The target was an HTH LysR-type domain-containing protein from Alphaproteobacteria, represented by this sequence: MDLRQLRYFTAIVEQGSFSKAATKLRVAQPALSQHLRHMEDELGVALLHRGTRGVLPTEAGERLLLRARAILAEFAELRDSVRGEAAAPGGEVRIGLPGTVSEQFSVPLIQAARERYPAVRIRIAEAMSGFVLDWLRRGEVDLAVIYAISDPKGLGIHHILTEELCLFGPPALDAVKTPPGGTVTLAEAAAVDLILPGIGHGLRDQIDEAAAGVGATIQPAIEIESYTQIKRLAERGLGYGILPRMAVRAQEKAGLFQTWRIEQPSLYRKVYLAYSTERPMPAAARAIGQLSWEILRGLVSDESWTATLGEDGDPPALYG

The starting design was a 63-residue minibinder: RLRYFLRFDDGVTDDDFDELIEQALDYIERHGFDRGPFRDETFELKAESGNTMRVRVIAEPDN

Structure prediction before any mutation:
Amino acid sequence: MDLRQLRYFTAIVEQGSFSKAATKLRVAQPALSQHLRHMEDELGVALLHRGTRGVLPTEAGERLLLRARAILAEFAELRDSVRGEAAAPGGEVRIGLPGTVSEQFSVPLIQAARERYPAVRIRIAEAMSGFVLDWLRRGEVDLAVIYAISDPKGLGIHHILTEELCLFGPPALDAVKTPPGGTVTLAEAAAVDLILPGIGHGLRDQIDEAAAGVGATIQPAIEIESYTQIKRLAERGLGYGILPRMAVRAQEKAGLFQTWRIEQPSLYRKVYLAYSTERPMPAAARAIGQLSWEILRGLVSDESWTATLGEDGDPPALYG
Amino acid sequence: RLRYFLRFDDGVTDDDFDELIEQALDYIERHGFDRGPFRDETFELKAESGNTMRVRVIAEPDN
Repeated sequence: MDLRQLRYFTAIVEQGSFSKAATKLRVAQPALSQHLRHMEDELGVALLHRGTRGVLPTEAGERLLLRARAILAEFAELRDSVRGEAAAPGGEVRIGLPGTVSEQFSVPLIQAARERYPAVRIRIAEAMSGFVLDWLRRGEVDLAVIYAISDPKGLGIHHILTEELCLFGPPALDAVKTPPGGTVTLAEAAAVDLILPGIGHGLRDQIDEAAAGVGATIQPAIEIESYTQIKRLAERGLGYGILPRMAVRAQEKAGLFQTWRIEQPSLYRKVYLAYSTERPMPAAARAIGQLSWEILRGLVSDESWTATLGEDGDPPALYG
Repeated sequence: RLRYFLRFDDGVTDDDFDELIEQALDYIERHGFDRGPFRDETFELKAESGNTMRVRVIAEPDN
């Protein structure tokens, strides 16, 4: 079993298809199938399920996939270190982002990367923070932006910025006594018709926990999971929402929403840059990690992103 | 007091969204959910495209 076979196996799993993987790898599909069969014979276990609906890893295949990604990353780092400073960073870098972060960050990142690292291809994957964290742990992305987590094991996690959550709603609703731009208590926010995600969503759970701490109960008038749909329902006058102010800034500037600060308690969300400490970081991933850190903090500093800078210094693994 | 729990099909477009929300509001008004006793009903609404929204509505009388 060798590095070529590990690349072949990884590609088959990622494409979900032998034919798609063969196309990407520029090899004949029969040769690809033979290499996989040889790996399975050598290991004495099946690595893939082949069905009419595509290719999925077995439990043993899942274990191999995790370790194969680590080995391939180590090999790439070895090659980079031997090449030294003369080689510009190149190759693919995968970065996982929550949708609200991606809205503000993806374009600036891509523009800066194309200018500074033209040999690097960036793949941005968007999902809720919990899925992004899982991708990072499994080696499916090299870098991630995430919200607070309870278990940092095996990760470098660095505080980029802190956002404050706000109450928002359309001007036509008149359930908030305080003038727009003012401050309401969390108990007062809980008393209006709220549109929120259901229990189990990180945002909802944070709001519920904070409300319980002050003796208030959150009982939304509408439960729906998508931030985009929450904002659309609010635009139609069906209720108020609670989101980071940056998430509604465009609508606020357009006069579609009014906002209020929330206090007693204030609601904050820390945003982190994360990477695995269990795998070496390829030079391209390190370069994009540095660029990402600088851009995100720059957006806060130049007030393009409504937030406060995080308290952490430059990440050692990226700068050091 | 009315509480809604909404779930859309994955293929719902912007036009489907507006249509389905209007259907939900009309259904609630026609069936007097805001004027009656406790109710807890689940139903499915269908846009002209064929895409659907599942709705659960809980109506609780004011104390």

The site comprised a target strand (I222, E223, I224), helical residues (Q229, R232, L233, R236) and nearby loop residues (Q219, P220, A221, L238). The binder's first strand paired with the target through backbone hydrogen bonds from its Y4 and L6, with binder R3, F5 and F8 adding side-chain contacts. Its first helix presented D14, F17, D18, I21 and E22 to the helical part of the site. All structures and binding changes described here were computational predictions, not laboratory measurements.

## Variant 1: F17I

F17I, in the binder's first helix, ranked worse than the starting design and was dropped. F17 had rested against target Q229, R232 and L233, whereas the mutant could not be placed on the target with confidence. Isoleucine is also hydrophobic, but its shorter, branched side chain probably could not cover the same surface as the ring.

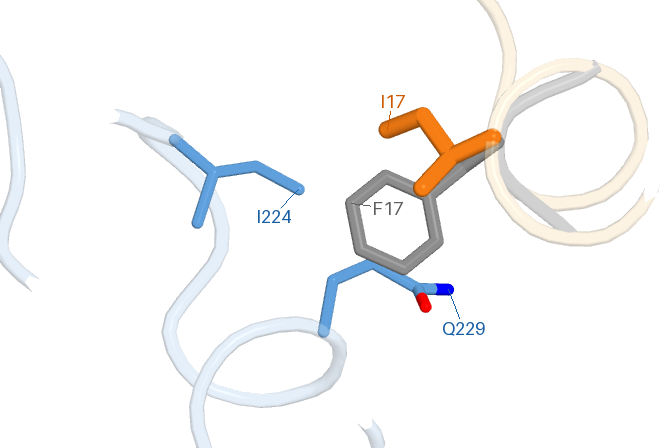
F17I near target I224 and Q229, with the old binder laid onto the new pose, the old side chain in gray, the new one in orange and target residues in blue. The close-ups each come from a single predicted structure, whose polar contacts are dashed; the text goes by what most predictions agree on, which may be fewer bonds.

## Variant 2: E22D

Computed binding went up with E22D, further along the same helix, and this variant became the working design. Both glutamate and aspartate formed a salt bridge with target R236, so the contacts alone did not explain the gain. The shorter aspartate may have held its charge in place with less flexibility.

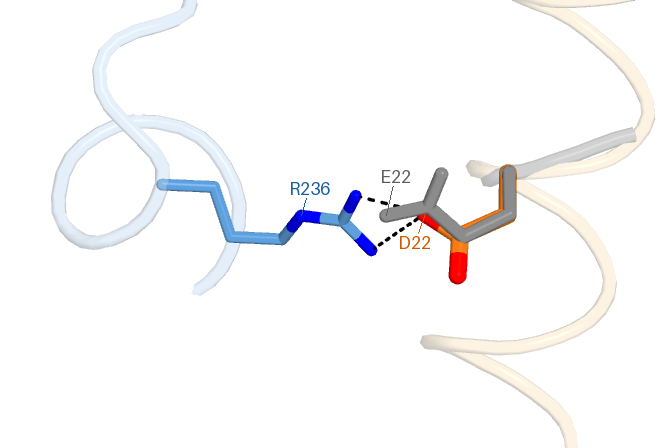
E22D beside target R236.

## Variant 3: R3K

R3K, in the first strand, was predicted to be strongly deleterious, and R3 was retained. The arginine had lain against target Q219, hydrogen-bonded to the backbone of P220 and formed a salt bridge with E223. With lysine, no reliable binding arrangement emerged. Positive charge alone appeared insufficient, perhaps because lysine lacks the reach and broad hydrogen-bonding group of arginine.

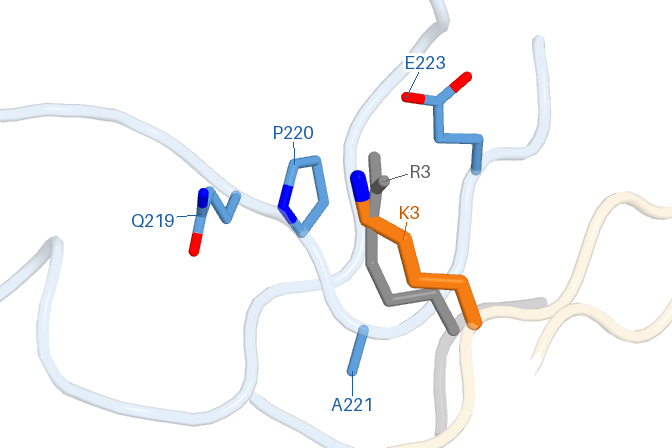
R3K with target Q219, P220, A221 and E223.

## Variant 4: E29R+D40E+K46T

The combination E29R+D40E+K46T left computed binding about the same and was not adopted. Position 29 in the first helix and positions 40 and 46 in the second strand made no consistent contact with the target before or after. That probably explained why a set including a charge reversal was tolerated.

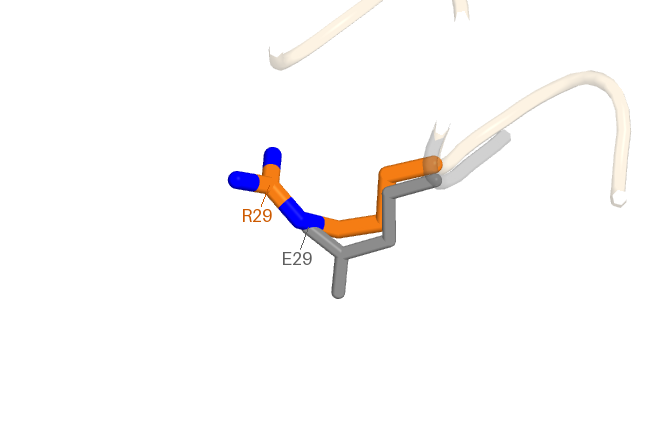
E29R, with no target residue close enough to be drawn.

## Variant 5: F17Y

F17Y ranked far worse than the working design and was discarded. The phenylalanine's packing against target Q229, R232 and L233 gave way to an uncertain placement of the binder. Tyrosine adds only a hydroxyl, which suggested that this spot had little room at the ring's tip or poorly accommodated a polar group.

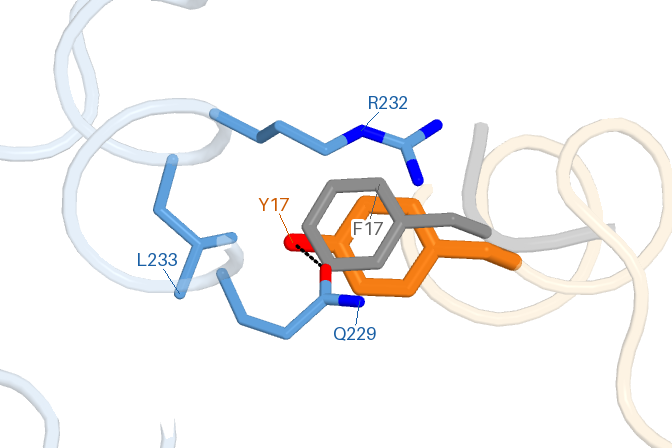
F17Y among target Q229, R232 and L233.

## Variant 6: I28V

I28V, in the first helix, was predicted to be beneficial and joined E22D in the working design. Neither residue at position 28 engaged the target steadily, although binder R1 gained a hydrogen bond to target Q219. The smaller side chain may have adjusted the binder's own packing, but any link to that new bond was uncertain.

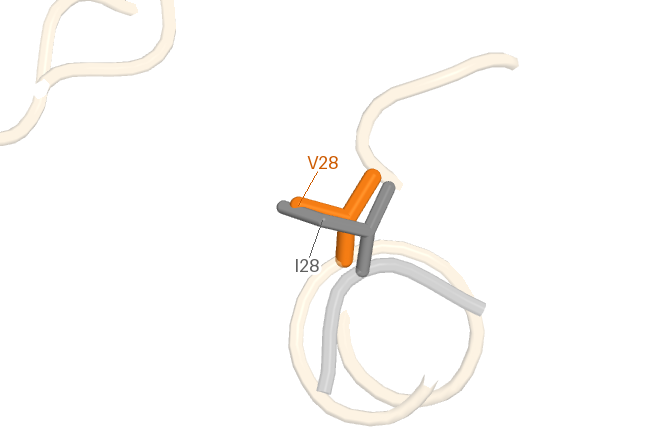
I28V, with no target residue near enough to show.

## Variant 7: F38Y

The loop mutation F38Y was predicted to be neutral, and F38 stayed. Neither ring made lasting contact with the target. The added hydroxyl, so costly to computed binding at position 17, presumably mattered little outside the interface.

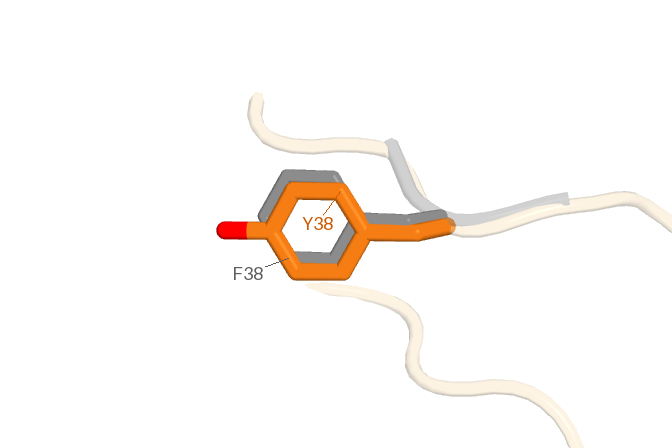
F38Y, with no target residue within drawing range.

## Variant 8: D22W

Computed binding fell sharply with D22W, which was rejected. The salt bridge to target R236 disappeared, and tryptophan found no steady contact in its place. Binder D18 also lost its backbone hydrogen bond to R236, and binder I21 no longer lay against that arginine. Exchanging a small acid for a bulky ring thus seemed to disturb the neighboring interactions as well.

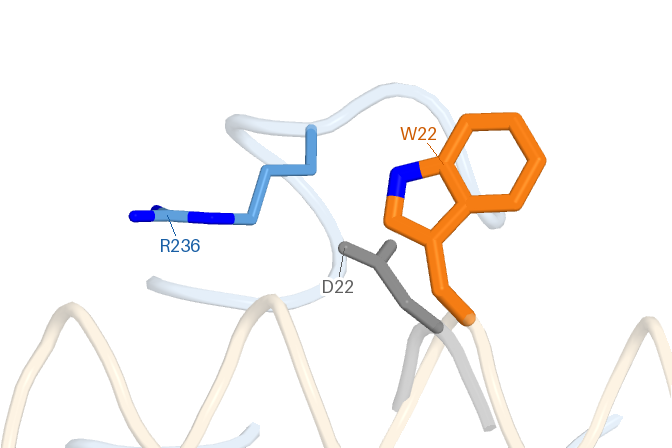
D22W with target R236.

## Variant 9: R1P+F8P+V12L

R1P+F8P+V12L ranked better, and all three mutations entered the working design. In the first strand, P1 gave up the hydrogen bond that R1 had made to target Q219, while P8 kept the contact of F8 with target I224 but not with Q229. Loop position 12 had no consistent target contact in either form.

Elsewhere, binder F17 gained contact with target I224, and binder D14 lost a backbone hydrogen bond to target R232. A smaller residue at position 8 may have let F17 settle against I224, but this variant could not assign the gain to any one mutation.

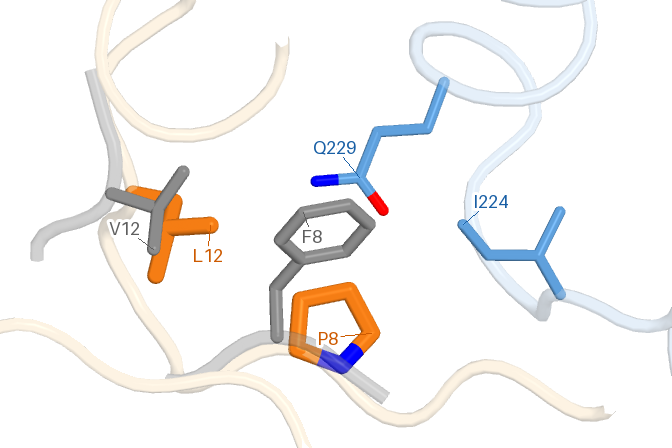
F8P+V12L with target I224 and Q229.

## Variant 10: D18F

D18F, in the first helix, sent computed binding far down and was not kept. D18 had formed salt bridges with target R232 and R236, along with a backbone hydrogen bond to R236. Phenylalanine merely leaned against these arginines, while binder F17 lost contact with R232 and binder I21 with R236. Nonpolar packing was apparently a poor substitute for a complementary charge.

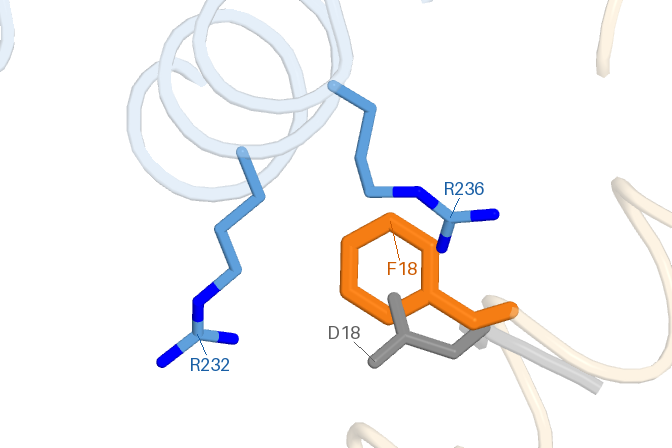
D18F beside target R232 and R236.

## Variant 11: R3S+F5K+D22Y

R3S+F5K+D22Y ranked far worse, leaving the working design unchanged. Beforehand, binder R3 had contacted target Q219, F5 had lain against target E223, and D22 had paired with target R236. The mutant complex was too uncertain for new contacts to be assigned. The loss agreed with earlier results at positions 3 and 22, but the share of each mutation remained unknown.

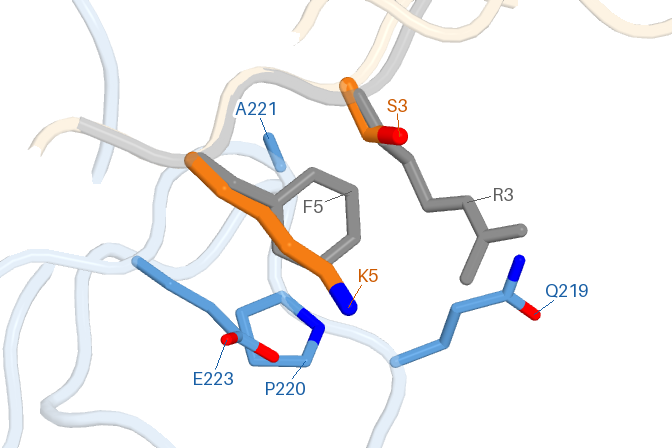
R3S+F5K with target Q219, P220, A221 and E223.

## Variant 12: R3L+D14Y+D18E

A large drop in computed binding followed R3L+D14Y+D18E, and the set was discarded. It altered the binder's contact with target Q219 at position 3, its packing against R232 at position 14, and its salt bridges to R232 and R236 at position 18. No dependable placement of the mutant was found. D18E preserved the charge, but whether a longer acid would be tolerated alone could not be judged.

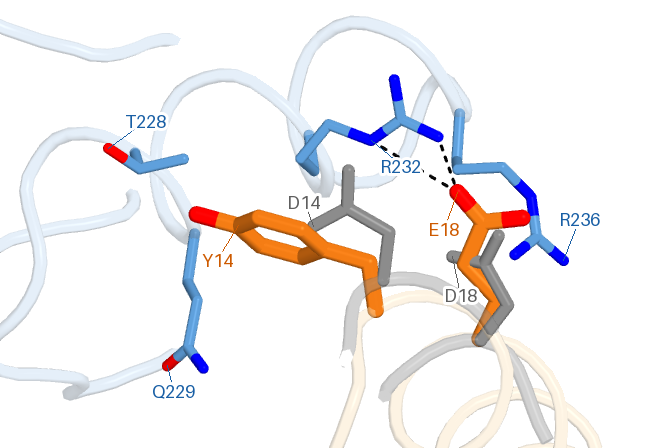
D18E+D14Y with target T228, Q229, R232 and R236.

## Variant 13: P1R

The reversion P1R ranked about the same, so P1 remained. Proline had made no steady contact, and the restored arginine only grazed target D193. This suggested that the gain in variant 9 owed more to F8P, V12L or both than to R1P.

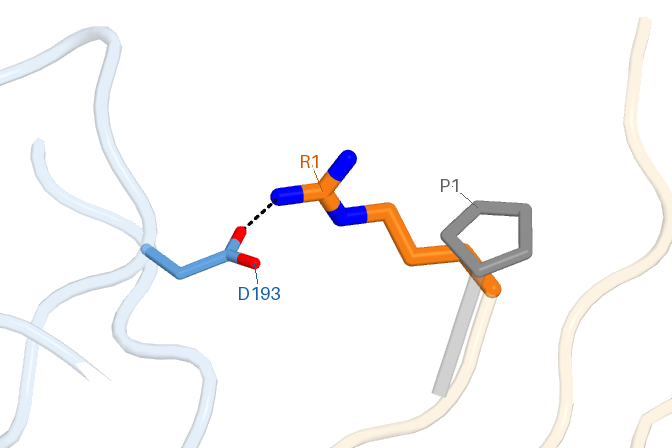
P1R near target D193.

## Variant 14: F38Y

Tried again in the updated working design, F38Y left computed binding essentially unchanged and was not carried forward. Both phenylalanine and tyrosine still lacked any persistent target contact. The intervening mutations had apparently given this loop position no new role.

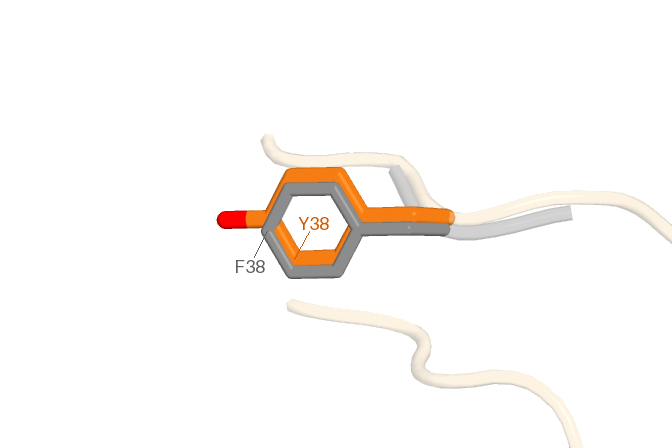
F38Y, with no target residue close enough to appear.

## Variant 15: I21Y

I21Y, in the first helix, was predicted to be highly deleterious, and isoleucine was kept. I21 had nestled against target L233 and R236, whereas the tyrosine variant could not be positioned reliably. A compact aliphatic group suits a leucine and the hydrocarbon stem of an arginine, and the large, polar-tipped ring probably fitted poorly there.

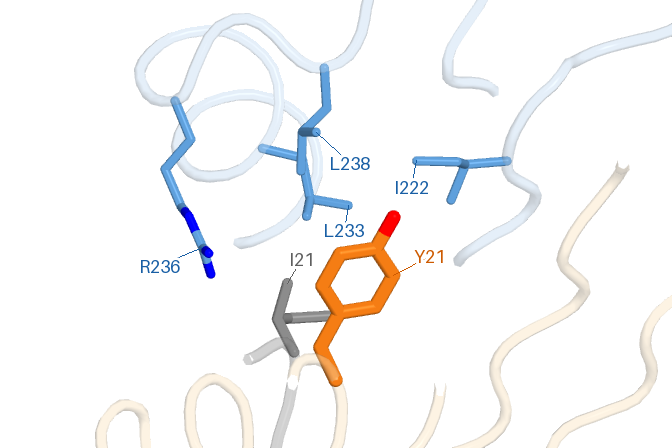
I21Y among target I222, L233, R236 and L238.

## Variant 16: R7E

Computed binding held steady with R7E, which was not adopted. Although position 7 lay in the binder's pairing strand, neither arginine nor glutamate consistently touched the target. The tolerated charge reversal suggested that this side chain contributed little to recognition, despite lying between interface residues.

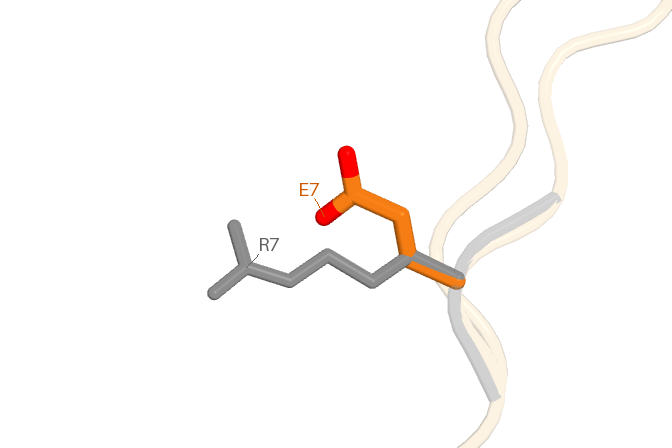
R7E, with no target residue near enough to be drawn.

## Variant 17: F17H

F17H ranked far worse and was set aside. F17 had contacted target I224, Q229, R232 and L233. Histidine still touched Q229 and L233 and added a hydrogen bond to Q229, but lost I224 and R232. The new bond apparently did not repay the lost packing. Together with F17I and F17Y, this pointed to a need for both the shape and the nonpolar character of phenylalanine.

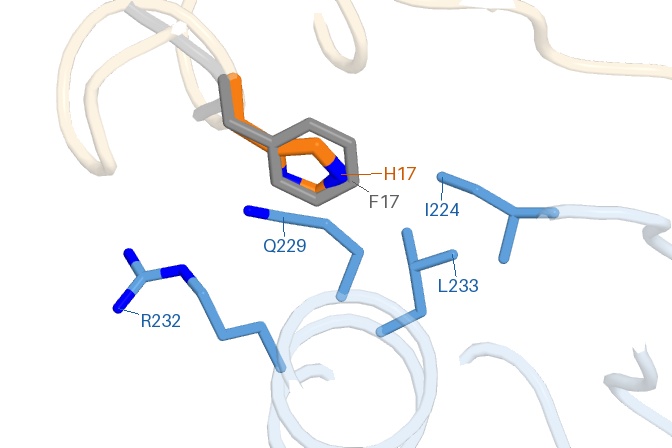
F17H among target I224, Q229, R232 and L233.

## The final design

The best design overall was variant 9, which carried R1P+F8P+V12L+E22D+I28V relative to the start. It ranked far better than the starting design, and its interface was predicted with confidence.

Its sequence was: PLRYFLRPDDGLTDDDFDELIDQALDYVERHGFDRGPFRDETFELKAESGNTMRVRVIAEPDN

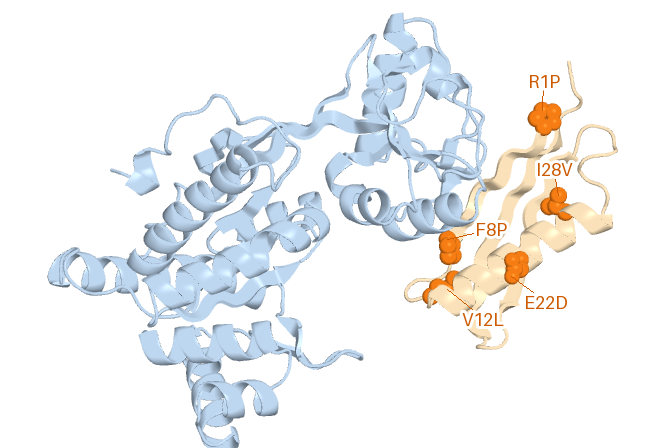
The whole final complex, with the target in pale blue, the binder in pale orange and the side chains that differ from the start as orange spheres.

## What the predictions favored

Along the target strand, the predictions favored a paired binder strand, with Y4 hydrogen-bonded through its backbone to target A221 and E223, and L6 to E223. Binder Y4, L6 and P8 covered target I222 and I224, while F5 lay against E223, although none of these positions was varied alone. Arginine was preferred at binder position 3, beside target Q219, where even lysine ranked far worse.

On the binder helix, the favored pattern was a hydrophobic center bordered by acids. Phenylalanine at 17 and isoleucine at 21 met the surface around target L233, with binder L25 touching target L238 and binder D14 resting against target R232. Aspartate at 18 paired with target R232 and R236, and aspartate at 22 ranked better than glutamate as a partner for R236.

The changes to avoid, by these predictions, were a smaller or more polar side chain at binder position 17, a bulky ring at 21, aromatic replacements for the acids at 18 and 22, and loss of the arginine at 3. Positions 1, 7, 29, 38, 40 and 46 tolerated the mutations tried and appeared to offer the most freedom.